Q: The target is the regulatory protein RecX from Bifidobacterium, possibly just one domain of it: MISAEDFLKSNPIRLPETGEPEPGAPAQDGDGDSSDQGNRIDSQERGRTRFKRKGRRAYPVHQPKAGGFGASDMAAKEVRPDADSVDACREAALTLLDASARSSGTLAQRLSNKGFTGPTIEQVITRLTQLGLLDDRRYAQDLLRSCLHRTMGERGALNEMTRKGLDRSLSEDVIARAAEEGLFVDSAYELGRKVAKRTEGLAPDVRRRRLWGAGSRKGHNPSLLIQVANDLLADSDTDV

The starting binder is a nanobody: EVQLVESGGGLVQAGGSLRLSCVASGINIDEIPMAWYRQPPGNERDWVATIIGDFELYADSVKGRFTVSRDNAKNTLYLQMNSLEPEDTATYYCWDSQRKIWGQGTLVTVSS

Folding the sequences together gives this model.
Amino acid sequence: MISAEDFLKSNPIRLPETGEPEPGAPAQDGDGDSSDQGNRIDSQERGRTRFKRKGRRAYPVHQPKAGGFGASDMAAKEVRPDADSVDACREAALTLLDASARSSGTLAQRLSNKGFTGPTIEQVITRLTQLGLLDDRRYAQDLLRSCLHRTMGERGALNEMTRKGLDRSLSEDVIARAAEEGLFVDSAYELGRKVAKRTEGLAPDVRRRRLWGAGSRKGHNPSLLIQVANDLLADSDTDV
Amino acid sequence: EVQLVESGGGLVQAGGSLRLSCVASGINIDEIPMAWYRQPPGNERDWVATIIGDFELYADSVKGRFTVSRDNAKNTLYLQMNSLEPEDTATYYCWDSQRKIWGQGTLVTVSS
Repeated sequence: MISAEDFLKSNPIRLPETGEPEPGAPAQDGDGDSSDQGNRIDSQERGRTRFKRKGRRAYPVHQPKAGGFGASDMAAKEVRPDADSVDACREAALTLLDASARSSGTLAQRLSNKGFTGPTIEQVITRLTQLGLLDDRRYAQDLLRSCLHRTMGERGALNEMTRKGLDRSLSEDVIARAAEEGLFVDSAYELGRKVAKRTEGLAPDVRRRRLWGAGSRKGHNPSLLIQVANDLLADSDTDV
Repeated sequence: EVQLVESGGGLVQAGGSLRLSCVASGINIDEIPMAWYRQPPGNERDWVATIIGDFELYADSVKGRFTVSRDNAKNTLYLQMNSLEPEDTATYYCWDSQRKIWGQGTLVTVSS
């Protein structure tokens, strides 16, 4: 197996002095895998301490999350008199599902933001799952199919599943099964064919750099991108 | 048949930590909500934490000190309890809300 670093050392790219790394997708999500302290759910945002006590507090100190996101409750919760109402929570959940398919984690987060209590959310999510209106494995499989249509790689698909509130182990299992079926290899070659077509006539090192940039943004395995480049971006248009 | 078996309870000093485990059999815990409850001596069971997908919910009294998680390879739900206080003394139960099944409970005693 050869890393991208080893590939580039063996195939140096002649760059102009200002040639620069292609910017990936804007990384402005509080990415990472950290955990949060409890007060984040609300230490003040809404509760009594969330007022802008003059003089003290509510100093808006935005700190980047160290190491994570995901399971943390960062948003201020609404306050509602029916926070324990299963019927109200169920109606809110069905309205959200009517608007779009969702994972149970994202649905739970939205219900929590609306002020429903944990036991109430738990009961509603459990019932919707029993009825087949929530099915996280099927949702992950559908999302993966969408990712593959966008020629994404394994890391790209995992990142997308994380953004959609799916359990990490479930996501990894779904991705691993697709990898065993060769679907990410197919995805990388499809990306390679698109890059080869749109870079026809460019210098070989430019074509390889374009594939590397696109494939890295989509989360493809670096060794696979090297293989795709060798198979599809060889210079056959110039001479024998 | 579905079973939930808790372990990891014991006596610990205030300020200490414990990690509780709940090993499940007969179900796949990563596809359903799973929860921890506790019953202090002489009181009713109180909700502690729930995990749904990757989203974690906590009772206010434990937020920031307790963390719920699961290891799907071992089919095990965890509760990491830090900064324990005497008020955390209780029997802790794992809960499968789909089948309405409790585990046997594991006792945590926090001494001052």

Where do they meet?

A: Mostly on target helices, including the stretches from Ser104 to Ser112 and from Gly118 to Gln130, and at a loop carrying Gly165, Leu166 and Asp167. The nanobody, numbered sequentially along its chain, uses all three CDRs and some framework. The structures are models, and every effect on binding described here comes from computation, not experiment.

Q: The binder's Gln98, in CDR3, rests against the target's Thr126 and Gln130, with a backbone hydrogen bond to the latter. What does Q98Y do?

A: It is predicted to be beneficial, and this design becomes the running best. Tyr98 keeps those contacts and also reaches Thr129. Its broad ring probably covers more of the helix face.

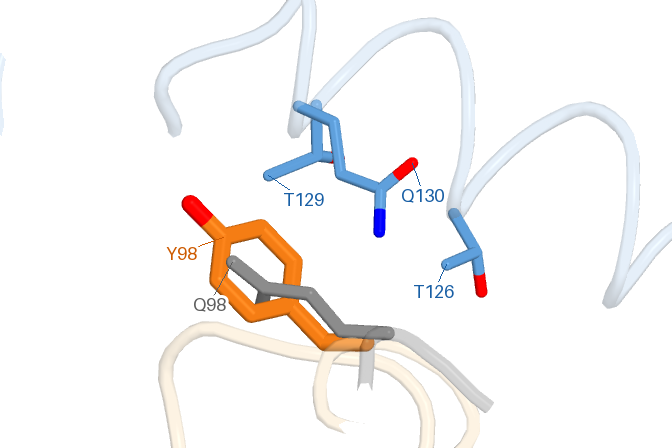
Q98Y beside the target's Thr126, Thr129 and Gln130, with the old side chain gray, the new one orange and target residues blue. Throughout, dashed lines are the polar contacts of just the one model drawn; the text counts only contacts that most of the models share.

Q: In CDR2, Phe55 lies against the target's Ser72, Gly105, Ala108, Gln109 and Ser112. What about F55S?

A: The prediction is neutral, so Phe55 stays. Ser55 touches Gly105 and hydrogen-bonds to Gln109, while the binder shifts and its Thr50 loses a hydrogen bond to the target's Glu122. The new polar contact may offset what is lost.

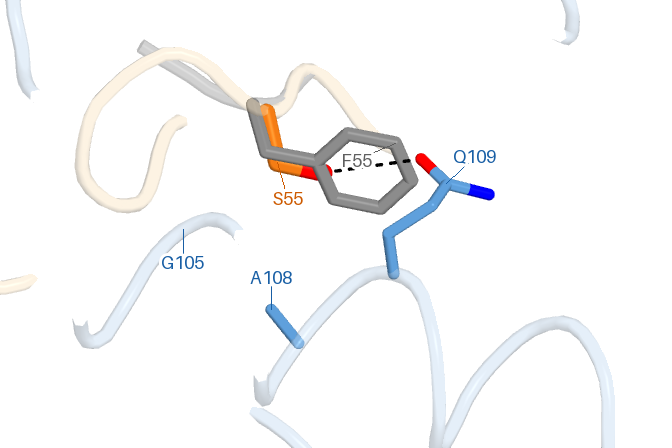
F55S with the target's Gly105, Ala108 and Gln109, the old binder laid onto the new pose.

Q: Ser97, in CDR3, sits against the target's Glu122 and Thr126 and hydrogen-bonds to Thr126. How does S97W fare?

A: It is predicted to be strongly deleterious. The model cannot place this binder reliably, so no new contacts can be described. An indole is probably too large for a spot so near the helix.

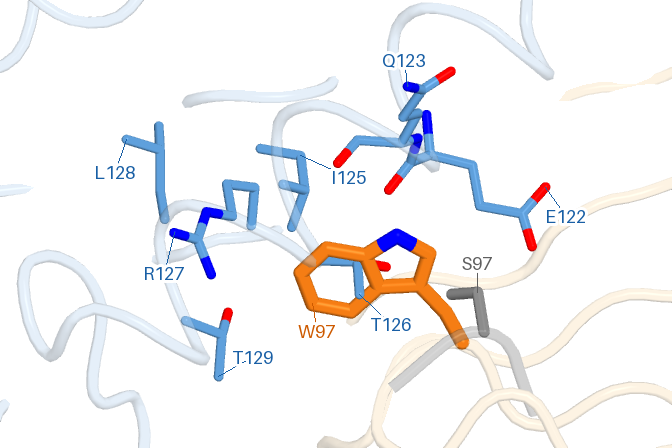
S97W laid onto the earlier design's pose, near the target's Glu122, Ile125 and Thr126.

Q: Asp54, in CDR2, touches the target's Gly165, and their backbones share a hydrogen bond. What happens with D54W?

A: This mutation is predicted to be beneficial and joins Q98Y in the running best. Trp54 leans on Gly105 and Gln109 and hydrogen-bonds to the Gly165 backbone. The binder resettles: its Asn72 gains a hydrogen bond to the target's Ser169, its Asp30 is no longer near the like-charged Asp167, and the Thr50 bond to Glu122 goes. Shedding a negative charge near an acidic loop may help, as may the added packing.

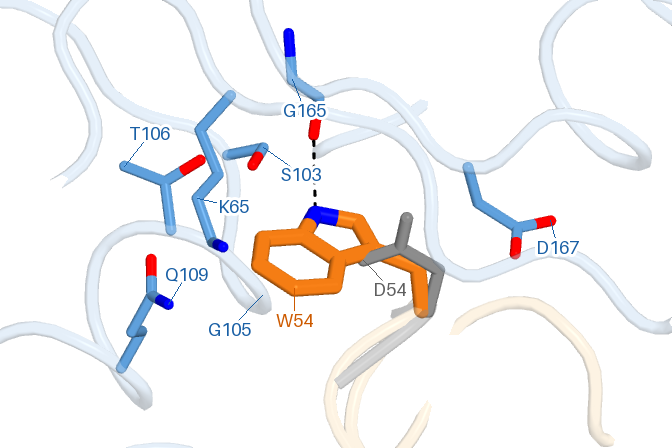
D54W with the target's Gly105, Gln109, Gly165 and Asp167, the old binder laid onto the new pose.

Q: Back at Ser97, with its contacts to the target's Glu122 and Thr126, what does S97T do?

A: A deleterious effect is predicted. Thr97 keeps both contacts and the hydrogen bond, though the binder moves. The contacts don't explain the loss, but even one extra methyl may crowd this position.

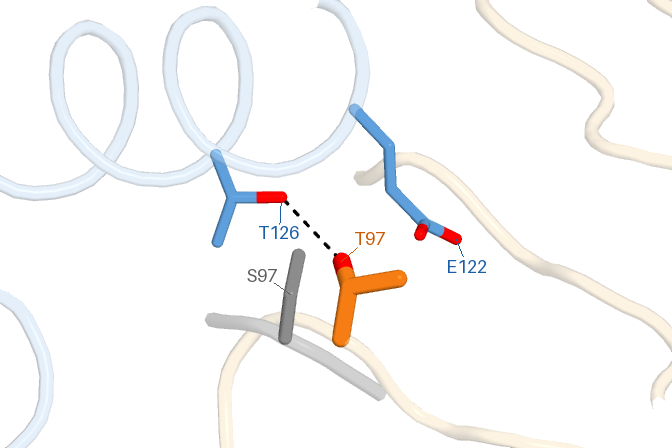
S97T beside the target's Glu122 and Thr126.

Q: Thr50, in CDR2, rests against the target's Glu122. And T50P?

A: That is predicted to be highly deleterious. In a changed pose, Pro50 only grazes Gly118. Proline lacks both a hydroxyl and a backbone NH, and may distort the strand that supports CDR2.

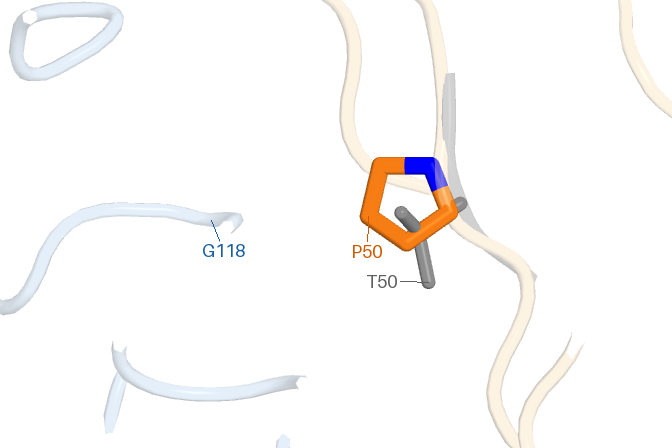
T50P near the target's Gly118, the old binder laid onto the new pose.

Q: Ile52, also in CDR2, contacts the target's Ser104, Ala108 and Ile125. What comes of I52L?

A: The predicted effect is strongly deleterious. Leu52 keeps Ala108 and Ile125 but misses Ser104, and as the binder shifts, its Pro33 leaves Ile125. The two side chains are the same size, so the fit between these helices seems to depend on where the chain branches.

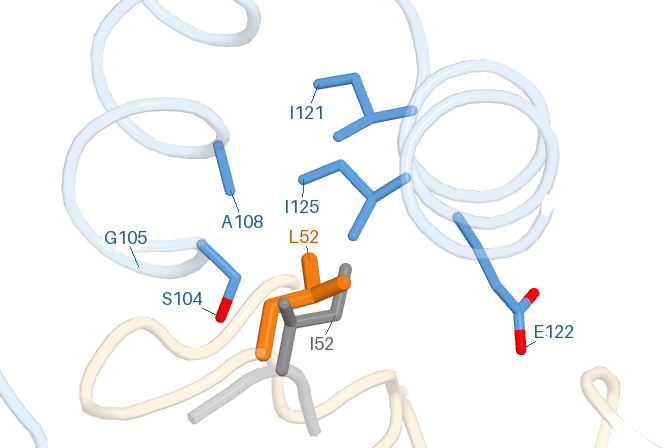
I52L among the target's Ser104, Ala108 and Ile125.

Q: Ile101, in CDR3, has no consistent contact with the target. What does I101P do?

A: It is predicted to be severely deleterious. Pro101 makes no lasting contact either, but the binder moves. Although Trp54 now touches the target's Gly165, Leu57 leaves Ile121, Ser97 stops resting against Glu122, and Tyr98 loses its backbone bond to Gln130. Proline probably reshapes CDR3, displacing the residues that do make contact.

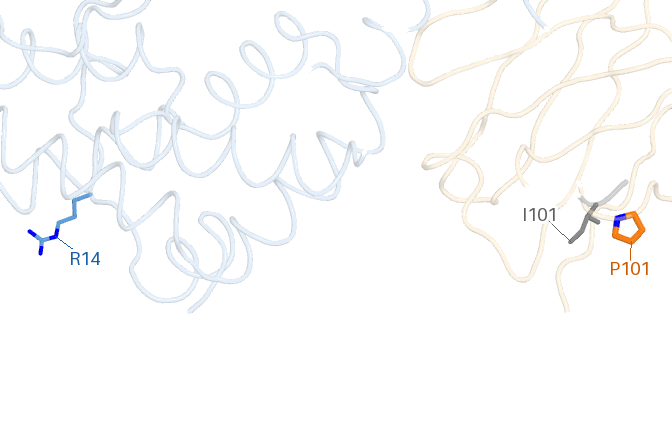
I101P, with the target's Arg14 drawn.

Q: In CDR1, Glu31 forms a salt bridge with the target's Arg137 but also lies near the like-charged Asp135. How about E31Y?

A: The prediction is deleterious. Tyr31 finds no stable partner, although the repositioned binder gains a salt bridge from its Lys63 to the target's Asp73. The pairing with Arg137 apparently outweighs any repulsion from Asp135.

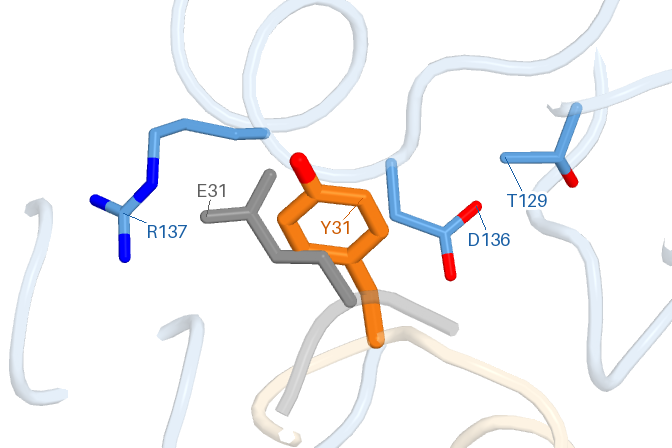
E31Y near the target's Thr129, Asp136 and Arg137.

Q: Tyr98 covers the target's Thr126, Thr129 and Gln130. What does the reversion Y98Q do with Trp54 present?

A: Going back is predicted to be deleterious. The pose changes, and Gln98 keeps Thr126 and the backbone bond to Gln130 but loses Thr129. This supports the idea that the ring's wider reach matters.

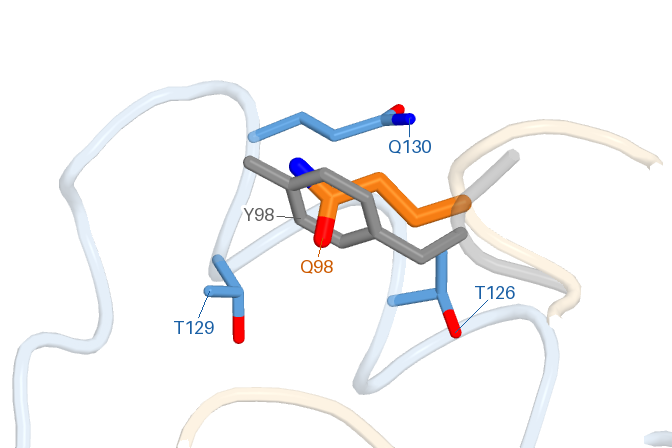
Y98Q beside the target's Thr126, Thr129 and Gln130.

Q: Pro33, in CDR1, touches the target's Ile125. What is expected of P33Y?

A: It is predicted to be deleterious. Tyr33 keeps Ile125, adds Ser104, Thr126 and Thr129, and hydrogen-bonds to Thr129. However, the binder shifts, breaking its Glu31 salt bridge to Arg137 and a hydrogen bond from its Tyr37 to Glu122. The larger ring seems to gain local contacts at the expense of others.

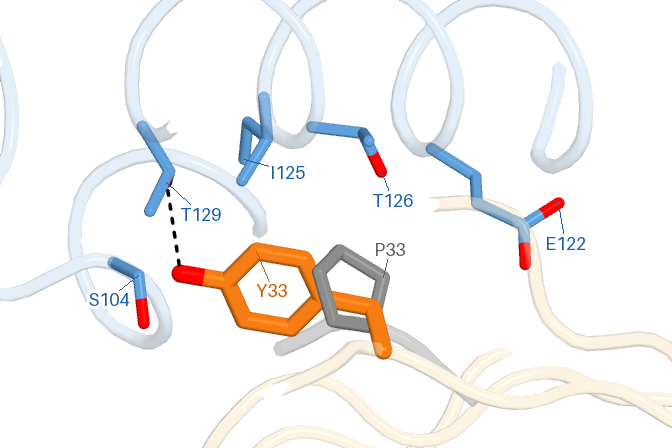
P33Y among the target's Ser104, Ile125, Thr126 and Thr129.

Q: And P33H, replacing the same proline against the target's Ile125?

A: Histidine is also predicted to be deleterious. His33 touches Ile125 and Thr129 and hydrogen-bonds to Thr126, again in an altered pose. Added contacts help neither variant overall, which suggests that proline's compactness or rigidity suits this spot.

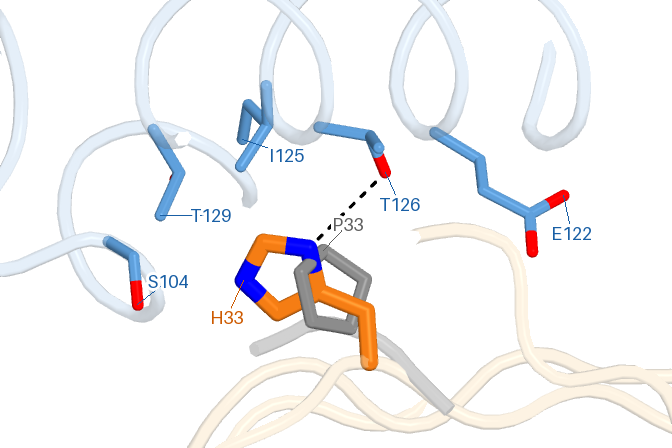
P33H among the target's Ile125, Thr126 and Thr129.

Q: Leu57, in CDR2, lies against the target's Ile121. What does L57T do?

A: A strongly deleterious effect is predicted. The binder moves, and Thr57 only brushes Gly118. Shorter and more polar, threonine probably cannot replace the hydrophobic contact with Ile121.

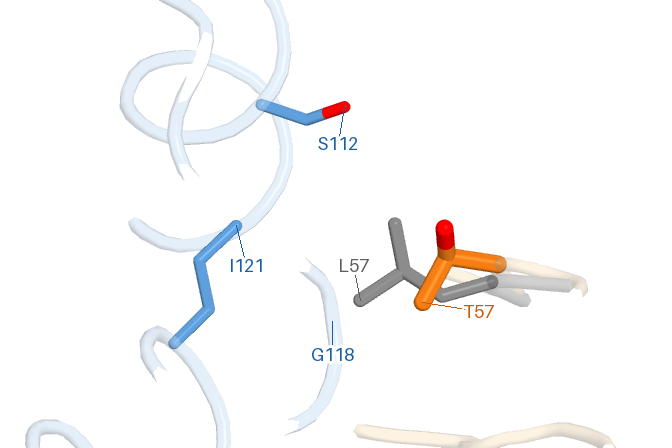
L57T near the target's Ser112, Gly118 and Ile121.

Q: Phe55 now spans the target's Gly105, Ala108, Gln109 and Ser112. How does F55R fare?

A: It is predicted to be deleterious. Arg55 keeps only Gly105 and Gln109, though in the new pose the binder's Trp54 touches Gly165 and its Asn72 hydrogen-bonds to Asp167. A long, charged side chain may sit poorly on this uncharged patch.

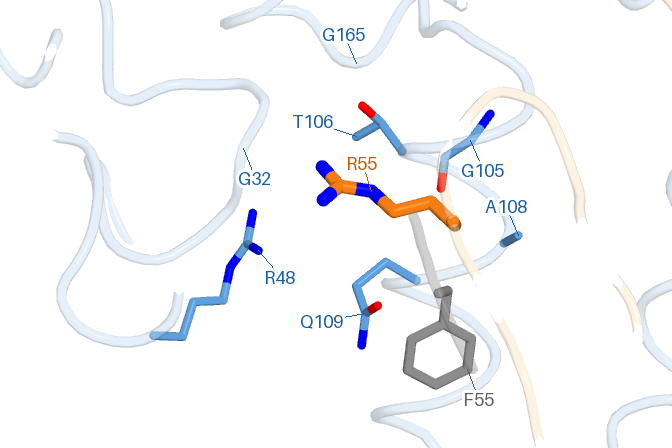
F55R beside the target's Gly105, Ala108 and Gln109.

Q: What about F55W, against those same target residues?

A: This one is predicted to be strongly deleterious. Trp55 keeps Gly105, Ala108 and Gln109 but loses Ser112, and as the binder shifts, its Asn72 loses the bond to Ser169. Since serine is tolerated, albeit with Asp54 as its neighbour, excess bulk looks like a greater problem here than the loss of a ring.

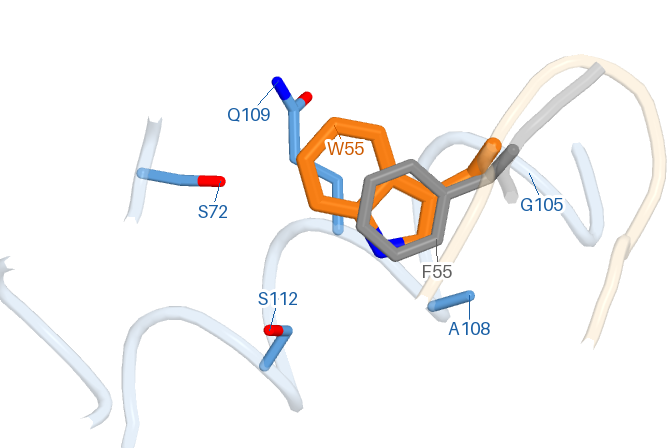
F55W beside the target's Gly105, Ala108, Gln109 and Ser112.

Q: Ser97 still touches the target's Glu122 and hydrogen-bonds to Thr126. What does S97W do in the design carrying Trp54?

A: Again the prediction is strongly deleterious, with no trustworthy placement of the binder. Taken with the threonine result, this points to very little spare room.

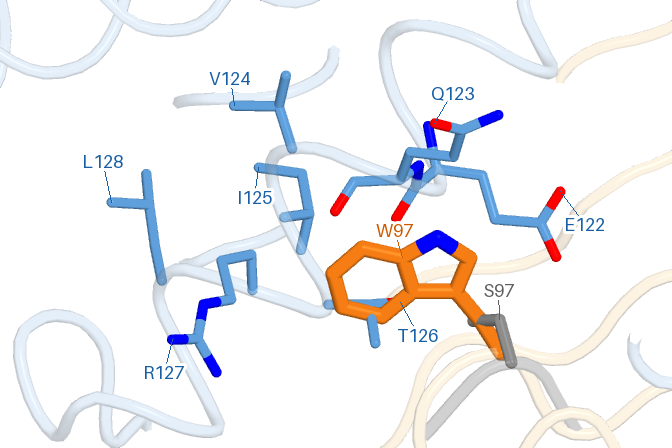
S97W laid onto the pose of the earlier Trp54 design, near the target's Glu122, Ile125 and Thr126.

Q: Trp54 leans on the target's Gly105 and Gln109 and hydrogen-bonds to the Gly165 backbone. What happens with W54N?

A: The mutation is predicted to be beneficial and gives a new running best. Asn54 nestles against Gly165 and Leu166, hydrogen-bonds to the backbones of Thr162 and Leu166, and restores the backbone-to-backbone bond with Gly165. As the binder adjusts, its Asn72 switches its hydrogen bond from Ser169 to Asp167. Like tryptophan, asparagine is neutral and can donate a hydrogen bond, which the original aspartate side chain normally cannot. Its small amide probably fits this loop better than the indole.

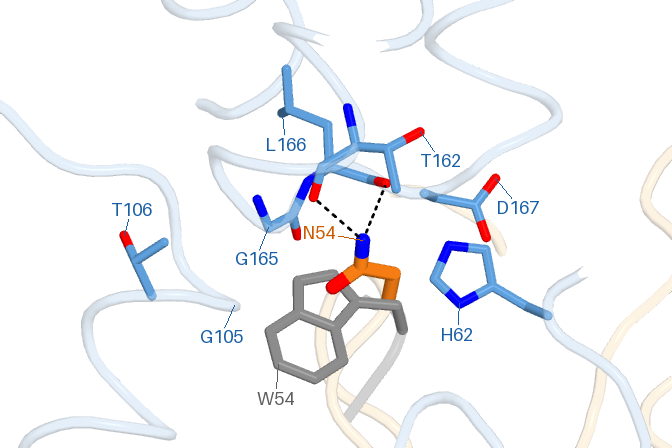
W54N beside the target's Thr162, Gly165, Leu166 and Asp167.

Q: Which design is best overall?

A: The one carrying D54N+Q98Y, which is predicted to bind far better than the start and has a confidently modelled interface: EVQLVESGGGLVQAGGSLRLSCVASGINIDEIPMAWYRQPPGNERDWVATIIGNFELYADSVKGRFTVSRDNAKNTLYLQMNSLEPEDTATYYCWDSYRKIWGQGTLVTVSS

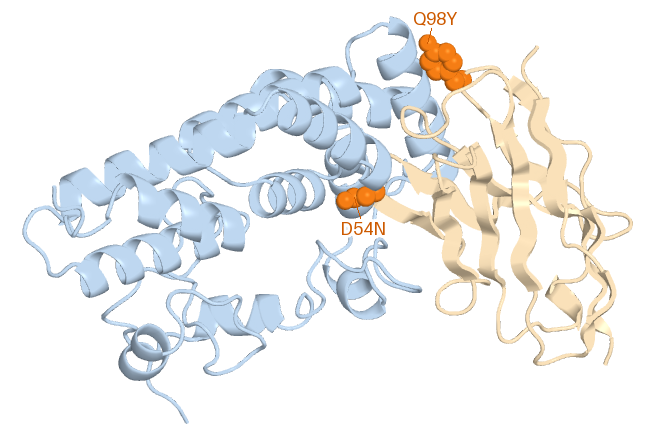
The whole final complex, with the target pale blue, the binder pale orange and the side chains changed by D54N+Q98Y as orange spheres.

Q: So what does this target want from a binder?

A: The predictions favor a closely fitted hydrophobic core, with the binder's Ile52 against the target's Ser104, Ala108 and Ile125, Leu57 against Ile121, and Pro33 against Ile125. Near the target's Glu122 they favor keeping Thr50 and the small Ser97, which hydrogen-bonds to Thr126. Phe55 suits the patch around Ala108, though serine does about as well in the one setting tried.

At the edges, they favor a small, neutral hydrogen-bond donor at binder position 54 for the backbone around the target's Gly165, a tyrosine at 98 reaching Thr129, and an acidic residue at 31 for Arg137. The framework's Trp47, Arg70 and Asn72 also contact the target but are untested.

They disfavor extra bulk at binder positions 33, 55 and 97, altered branching at 52, a short polar residue at 57, and proline at 50 or 101. New contacts at one position are not enough if the rest of the interface has to move out of place to allow them.